# Nanobody design against an SHSP domain-containing protein

The target is an SHSP domain-containing protein from Cylicocyclus nassatus.

Target sequence: MAKIVNDDSKLSISLNVKQFKPEELSVNLDGRTLKIEGKQEIKEENAYTVRTFVRQWRLPKKVDVEQLKSTLTEDGHLAVDAPKISKKTSTPRSIEIQKTAPPKENEKLNEH

Starting nanobody, numbered sequentially along the chain: EVQLVESGGGLVQAGGSLRLSCVASGITFGLYHMAWYRQPPGNERDWVATITRSLALYADSVKGRFTVSRDNAKNTLYLQMNSLEPEDTATYYCWDKRNNIWGQGTLVTVSS

Structure prediction before any mutation:
Amino acid sequence: MAKIVNDDSKLSISLNVKQFKPEELSVNLDGRTLKIEGKQEIKEENAYTVRTFVRQWRLPKKVDVEQLKSTLTEDGHLAVDAPKISKKTSTPRSIEIQKTAPPKENEKLNEH
Amino acid sequence: EVQLVESGGGLVQAGGSLRLSCVASGITFGLYHMAWYRQPPGNERDWVATITRSLALYADSVKGRFTVSRDNAKNTLYLQMNSLEPEDTATYYCWDKRNNIWGQGTLVTVSS
Repeated sequence: MAKIVNDDSKLSISLNVKQFKPEELSVNLDGRTLKIEGKQEIKEENAYTVRTFVRQWRLPKKVDVEQLKSTLTEDGHLAVDAPKISKKTSTPRSIEIQKTAPPKENEKLNEH
Repeated sequence: EVQLVESGGGLVQAGGSLRLSCVASGITFGLYHMAWYRQPPGNERDWVATITRSLALYADSVKGRFTVSRDNAKNTLYLQMNSLEPEDTATYYCWDKRNNIWGQGTLVTVSS
């Protein structure tokens, strides 16, 4: 399960990857597509197990992907954080035009 | 054949900084999927950070203090360590995931 915070100032994604060792994880960004992968192979004398996952998000344009940071926490969560590009306040008129930023970043960042 | 050689370790007081280098030979097309590990005295080897083609992933214990980077022109991976604590004392190793090759390690001692 991924936990996502997508507010006016930042995007934060937290994914439980407790089953995977750090060497089994990969985080990559291709353009605005964030991909988190895990692959685990367990080879035993009489058994062979493979576990894999892929989680992928398209990051909204307001997310500053150049400042994206990834951390693996002690409790086994992979956390990805990025600030959003903010506008400087210029005039009351600009602020009042509060035109519709699509309110759906949380929906688009959730895997269904 | 790929070879990795770490350097830059030494004795430093708590709160200090060190920059470790890992010089790679035999690598073509850059240093992708490289990692830093450390082994504290008498303990298991612990993952510190990974750098992929596009992003870096950090252990929680070092986030905000350590930065991994690379210089592909010099075939060198770096680990900048700031705000060092005695618990950072360890032998530090670089690892090339693609070839599963380790360096010989460089000792970092952080005194209180």

All structures and binding effects described here are computed predictions; none has been measured.

## 1. L55->F

In the binder's CDR2, L55 rests against target V27, N28, L29 and L68. L55->F seems to diminish predicted affinity sharply, so the starting design remains the incumbent. The mutant has no reliable bound pose. A rigid aromatic ring may be too bulky for the site that leucine occupies.

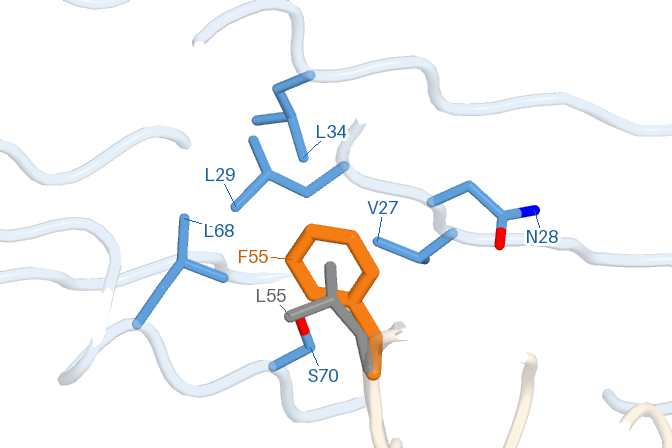
L55->F overlaid on the incumbent's pose near target V27, N28, L29 and L68, with the old side chain gray, the new one orange and target residues blue. The close-ups each come from a single predicted structure, whose polar contacts are dashed; some don't hold up in repeat predictions, and the text doesn't count them.

## 2. K97->E

K97, in the binder's CDR3, hydrogen-bonds to the backbone of target E23. With K97->E, the modelled association seems to deteriorate severely, and the mutation is dropped. No dependable complex emerges. Glutamate cannot donate lysine's hydrogen bond, and its negative charge is probably repelled by E23.

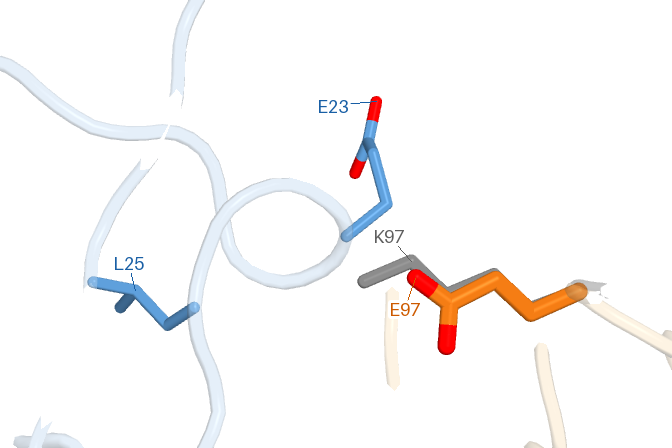
K97->E overlaid on the incumbent's pose beside target E23 and L25.

## 3. S54->N/L57->Y/K97->T

Binder S54 hydrogen-bonds to target N28 and the L29 backbone, and also leans on L29. Binder L57 lies against target S70, T71, L72 and L78, while K97 holds the target's E23 backbone.

Against the incumbent, this mutant is at a large disadvantage in predicted binding and is discarded. Its placement is uncertain. Tyrosine might crowd the target's leucines, but the three effects cannot be separated.

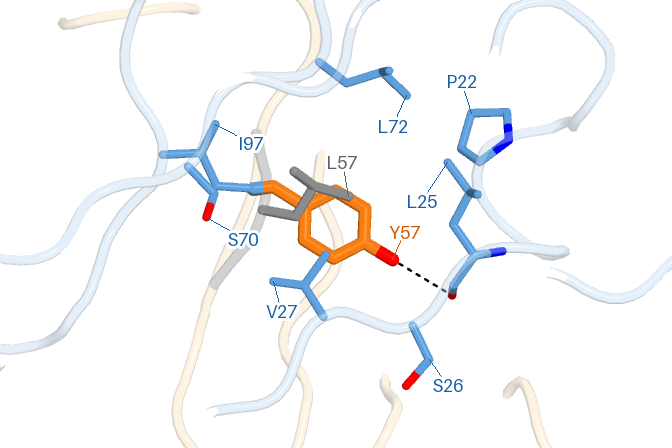
L57->Y with target P22, L25, V27, S70 and L72.

## 4. S54->Y/A56->R/K97->Y

Large side chains replace binder S54, which bonds to target N28 and L29, A56, which grazes target S70, and K97, which bonds to target E23. The combination is expected to weaken binding greatly, and the incumbent stands. No convincing pose is found. Added bulk in CDR2 and removal of the lysine are both plausible causes.

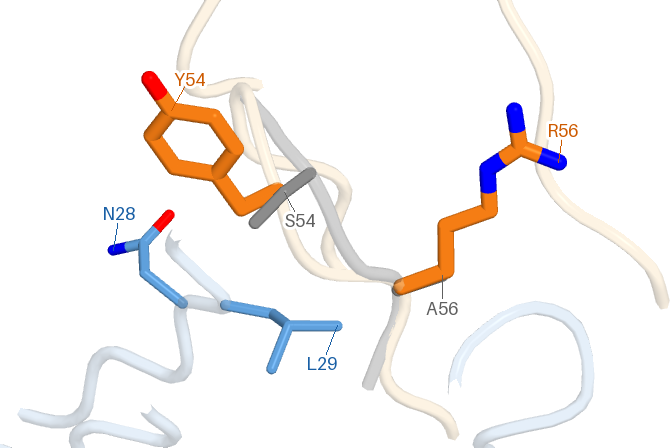
S54->Y and A56->R overlaid on the incumbent's pose near target N28 and L29.

## 5. A56->L

Binder A56, with its marginal contact to target S70, now changes alone. Under A56->L, interaction with the target is predicted to be strongly disfavoured, so alanine stays. The mutant cannot be placed with confidence, and alanine's faint contact does not explain why. The CDR2 loop may need a small residue here to keep its shape.

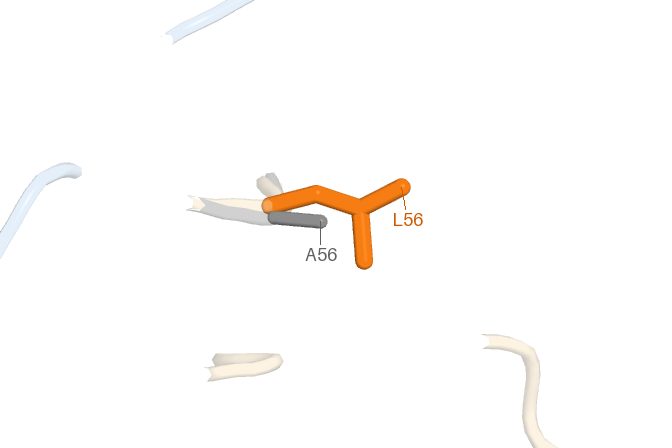
A56->L overlaid on the incumbent's pose, with no target residue near enough to draw.

## 6. H33->R/T52->Q/S54->R

H33, in the binder's CDR1, only brushes target S26 and N28. In CDR2, T52 hydrogen-bonds to target N28 and the V27 backbone, and S54 to target N28 and the L29 backbone.

Relative to the incumbent, the trio is likely very detrimental to modelled binding and is not kept. It gives no trustworthy pose. The longer side chains may not fit so close to the target strand, though none can be blamed individually.

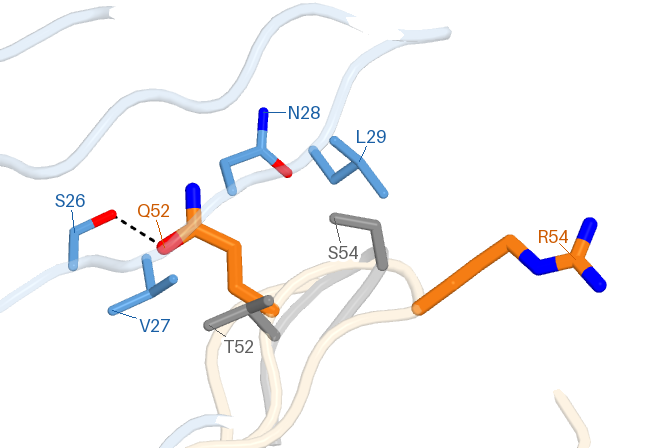
T52->Q and S54->R beside target S26, V27, N28 and L29.

## 7. T52->G

This mutation removes the side chain through which binder T52 bonds to target N28 and the V27 backbone. T52->G seems to leave predicted affinity about intact, and the incumbent is retained. Glycine makes only a glancing contact with N28. Threonine's hydrogen bonds apparently bring little net benefit, perhaps because water can satisfy the same groups.

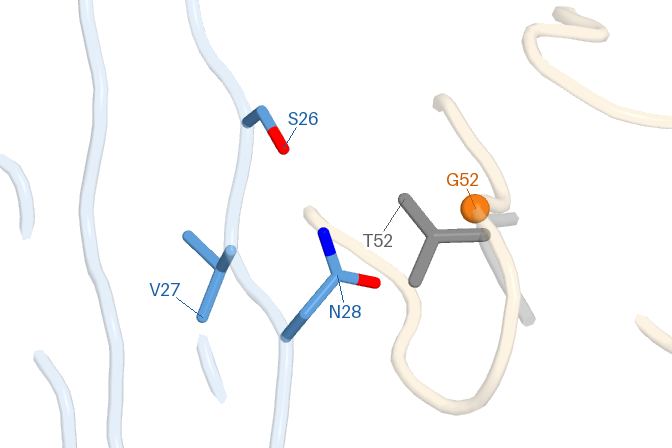
T52->G beside target S26, V27 and N28.

## 8. T52->N

The same binder threonine, bonded to target V27 and N28, becomes asparagine. With T52->N, the computed association seems to improve, and this mutant becomes the incumbent.

N52 keeps the bond to the V27 backbone, gives up the one to N28 and settles against target S26. Binder S54 stops leaning on target L29. The amide's longer reach may suit the strand better, although the contacts alone do not clearly account for the gain.

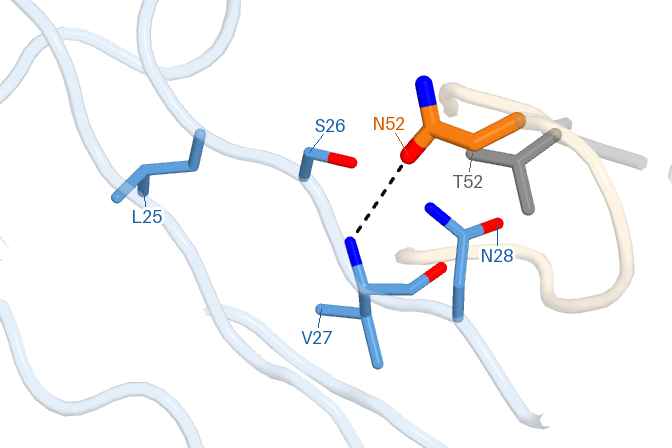
T52->N beside target L25, S26, V27 and N28.

## 9. R53->G/S54->N/Y58->D

In the incumbent's CDR2, the backbones of R53 and S54 hydrogen-bond to target N28, and S54 also bonds to the target's L29 backbone. Binder Y58 pairs backbone to backbone with target S70 and L72. In predicted binding, the advantage goes to the mutant, and all three mutations are carried forward.

G53 only skims target V27 and N28. N54 keeps serine's bonds and adds close contact with N28 and L29, while D58 preserves the backbone pairing. Nearby, binder N52 moves its bond from the backbone of target V27 to that of L25, and binder H33 comes against target E23. Binder L55 gains a backbone-to-backbone bond with V27 while drawing away from target N28 and L68. Glycine's flexibility and asparagine's extra contact may help the loop reseat, but this mutant isolates neither.

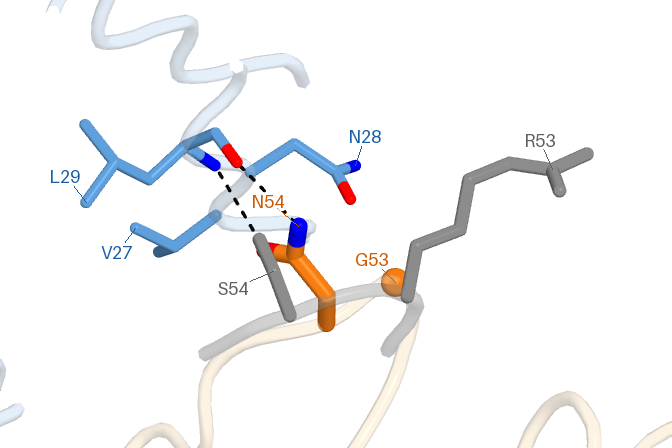
R53->G and S54->N beside target V27, N28 and L29.

## 10. L57->I

Binder L57 now touches target L25, S70, T71, L72 and L78. L57->I is expected to improve binding, and the mutant takes over as incumbent.

Isoleucine keeps L25, L72 and L78 and trades the polar S70 and T71 for target V27. Binder framework residue D60 also gains contact with T71. Branching nearer the backbone probably fits the side chain more snugly into this hydrophobic patch.

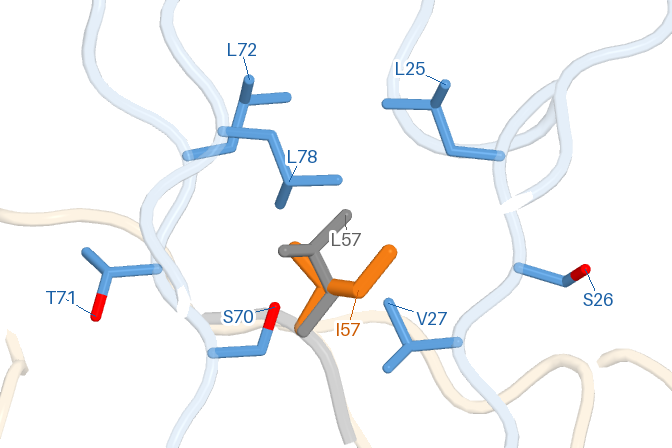
L57->I among target L25, V27, S70, T71, L72 and L78.

## 11. Y32->F

Y32, in the binder's CDR1, has no persistent contact with the target. Under Y32->F, the interaction is predicted to be essentially unaffected, and tyrosine stays. Phenylalanine makes no lasting contact either, so the missing hydroxyl presumably has little role at this interface.

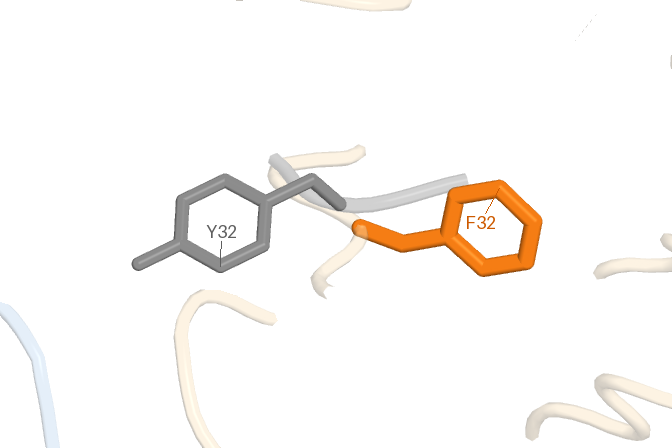
Y32->F, with no target residue near enough to draw.

## 12. D58->Y

This mutation restores tyrosine where binder D58 pairs with the backbone of target S70 and L72. Relative to the incumbent, D58->Y is likely neutral for modelled binding, and aspartate is kept.

Tyrosine makes the same backbone bonds, which probably explains why such different side chains are interchangeable. It also suggests that the gain in mutant 9 comes from R53->G, S54->N or both.

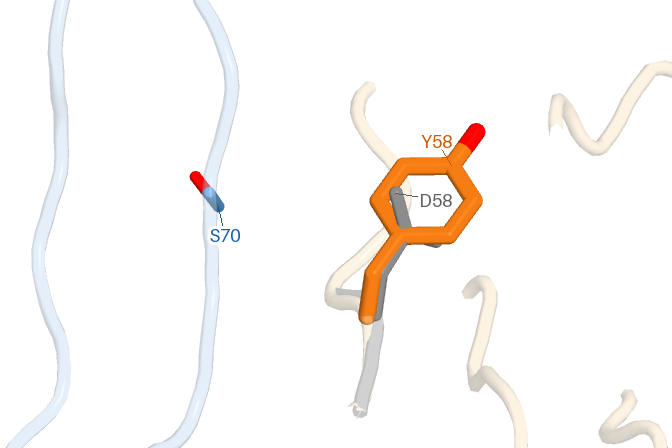
D58->Y beside target S70.

## 13. A56->S

Binder A56, still only grazing target S70, gains a hydroxyl. A56->S seems to leave computed affinity much as it is, so the incumbent is unchanged. Serine touches S70 just as lightly. Taken with the leucine mutant, this suggests that size matters more than polarity here.

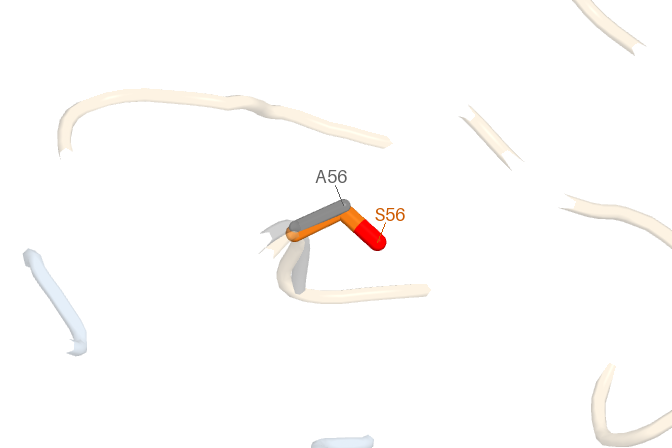
A56->S, with no target residue near enough to draw.

## 14. L55->Q

Binder L55 lies against target V27 and L29 and pairs with the V27 backbone. With L55->Q, the predicted association seems to deteriorate badly, and leucine is retained.

Glutamine keeps those contacts and adds target N28. Binder N52 gains contact with target L25, while binder H33 no longer rests on target E23. The likely cost is a polar amide shedding water to sit against hydrophobic side chains, which can be unfavourable even when the contacts look preserved.

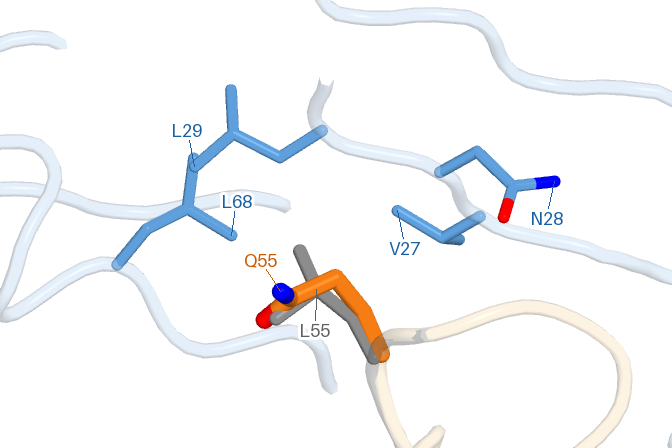
L55->Q near target V27, N28, L29 and L68.

## 15. L55->I/I57->T/W95->Y

Binder L55 covers target V27 and L29, and I57 sits among target L25, V27, L72 and L78. In CDR3, W95 rests on target E23. Compared with this mutant, the incumbent holds a wide advantage in predicted binding and stays.

I55 adds target N28 and L68 but loses the backbone pairing with V27. T57 leaves the hydrophobic patch for target S70 and T71, hydrogen-bonding to S70, and Y95 has no stable contact. Binder H33 lets go of E23, Y32 bonds to target N28, and N52 exchanges its bond to the target's L25 backbone for bonds to S26 and the V27 backbone. The new polar contacts apparently cannot offset these losses, though no single mutation can be held responsible.

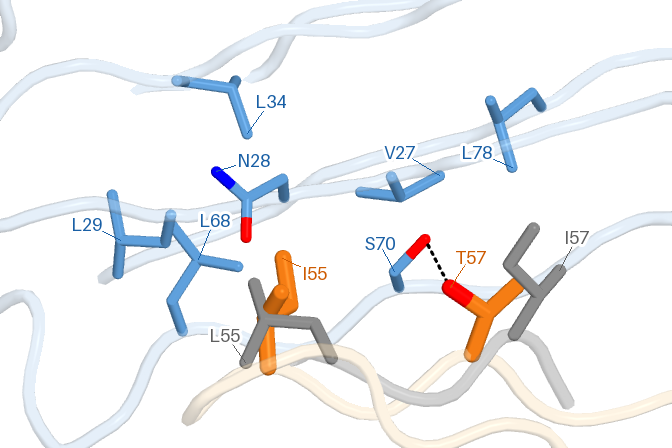
L55->I and I57->T near target V27, N28, L29, L68, S70 and L78.

## 16. I57->D

Aspartate replaces binder I57 amid target L25, V27, L72 and L78. I57->D is expected to weaken binding drastically and is rejected. The mutant has no well-defined pose. Burying a negative charge among aliphatic side chains is probably too costly.

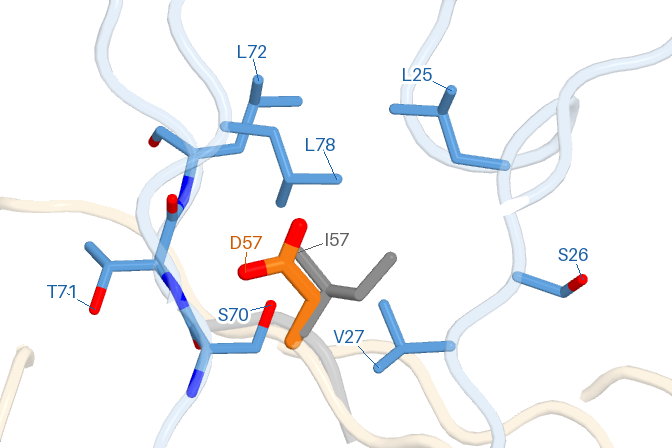
I57->D overlaid on the incumbent's pose among target L25, V27, L72 and L78.

## 17. L55->K

Lysine replaces binder L55 against target V27 and L29. Under L55->K, interaction with the target is predicted to be heavily disfavoured, and the incumbent stands. No credible bound arrangement appears. As with glutamine, a polar tip, here also charged, likely suits this hydrophobic surface poorly.

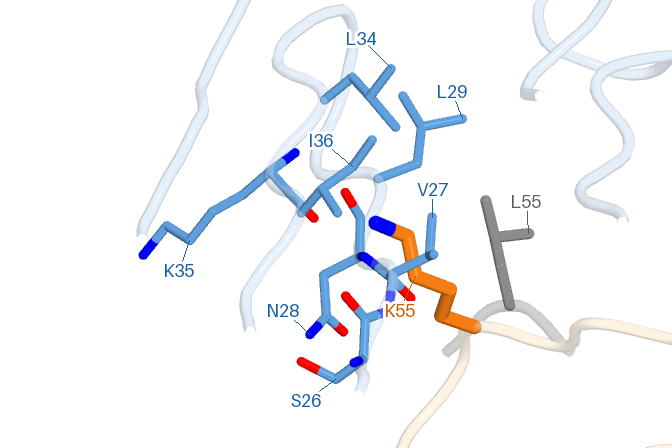
L55->K overlaid on the incumbent's pose near target V27, L29, L34 and I36.

## The final design

The best design is mutant 10, which carries T52->N/R53->G/S54->N/L57->I/Y58->D. Its predicted binding is far better than the starting nanobody's, and its interface is modelled with confidence.

Final sequence: EVQLVESGGGLVQAGGSLRLSCVASGITFGLYHMAWYRQPPGNERDWVATINGNLAIDADSVKGRFTVSRDNAKNTLYLQMNSLEPEDTATYYCWDKRNNIWGQGTLVTVSS

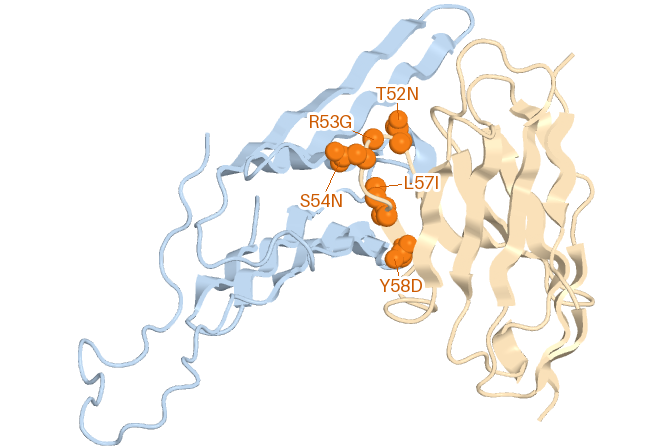
The final complex, with the target pale blue, the binder pale orange and side chains that differ from the start as orange spheres.

## What this target wants from a binder

The predictions favour a CDR2 that hydrogen-bonds along two target strands, L25 to L29 and S70 to T73, and covers their hydrophobic side chains with aliphatic ones. The preferred binder residues are isoleucine at 57, against target L25, V27, L72 and L78, and leucine at 55, against target V27 and L29. Asparagine is favoured at 52, as is the pair G53 and N54, whose separate contributions are unresolved. Position 56 accepts the small alanine or serine, and 58 bonds through its backbone with either aspartate or tyrosine.

Around this core, binder H33, W95 and K97 meet target E23. In the framework, W47 contacts target P22 and L72, D60 pairs with the L72 backbone, and K63 forms a salt bridge with target D81; no mutation tests these framework contacts.

The predictions argue against phenylalanine, glutamine or lysine at binder position 55, a residue as large as leucine at 56, and a negative charge at 57 or 97. They also suggest that extra hydrogen bonds are a poor exchange for a well-fitted hydrophobic core.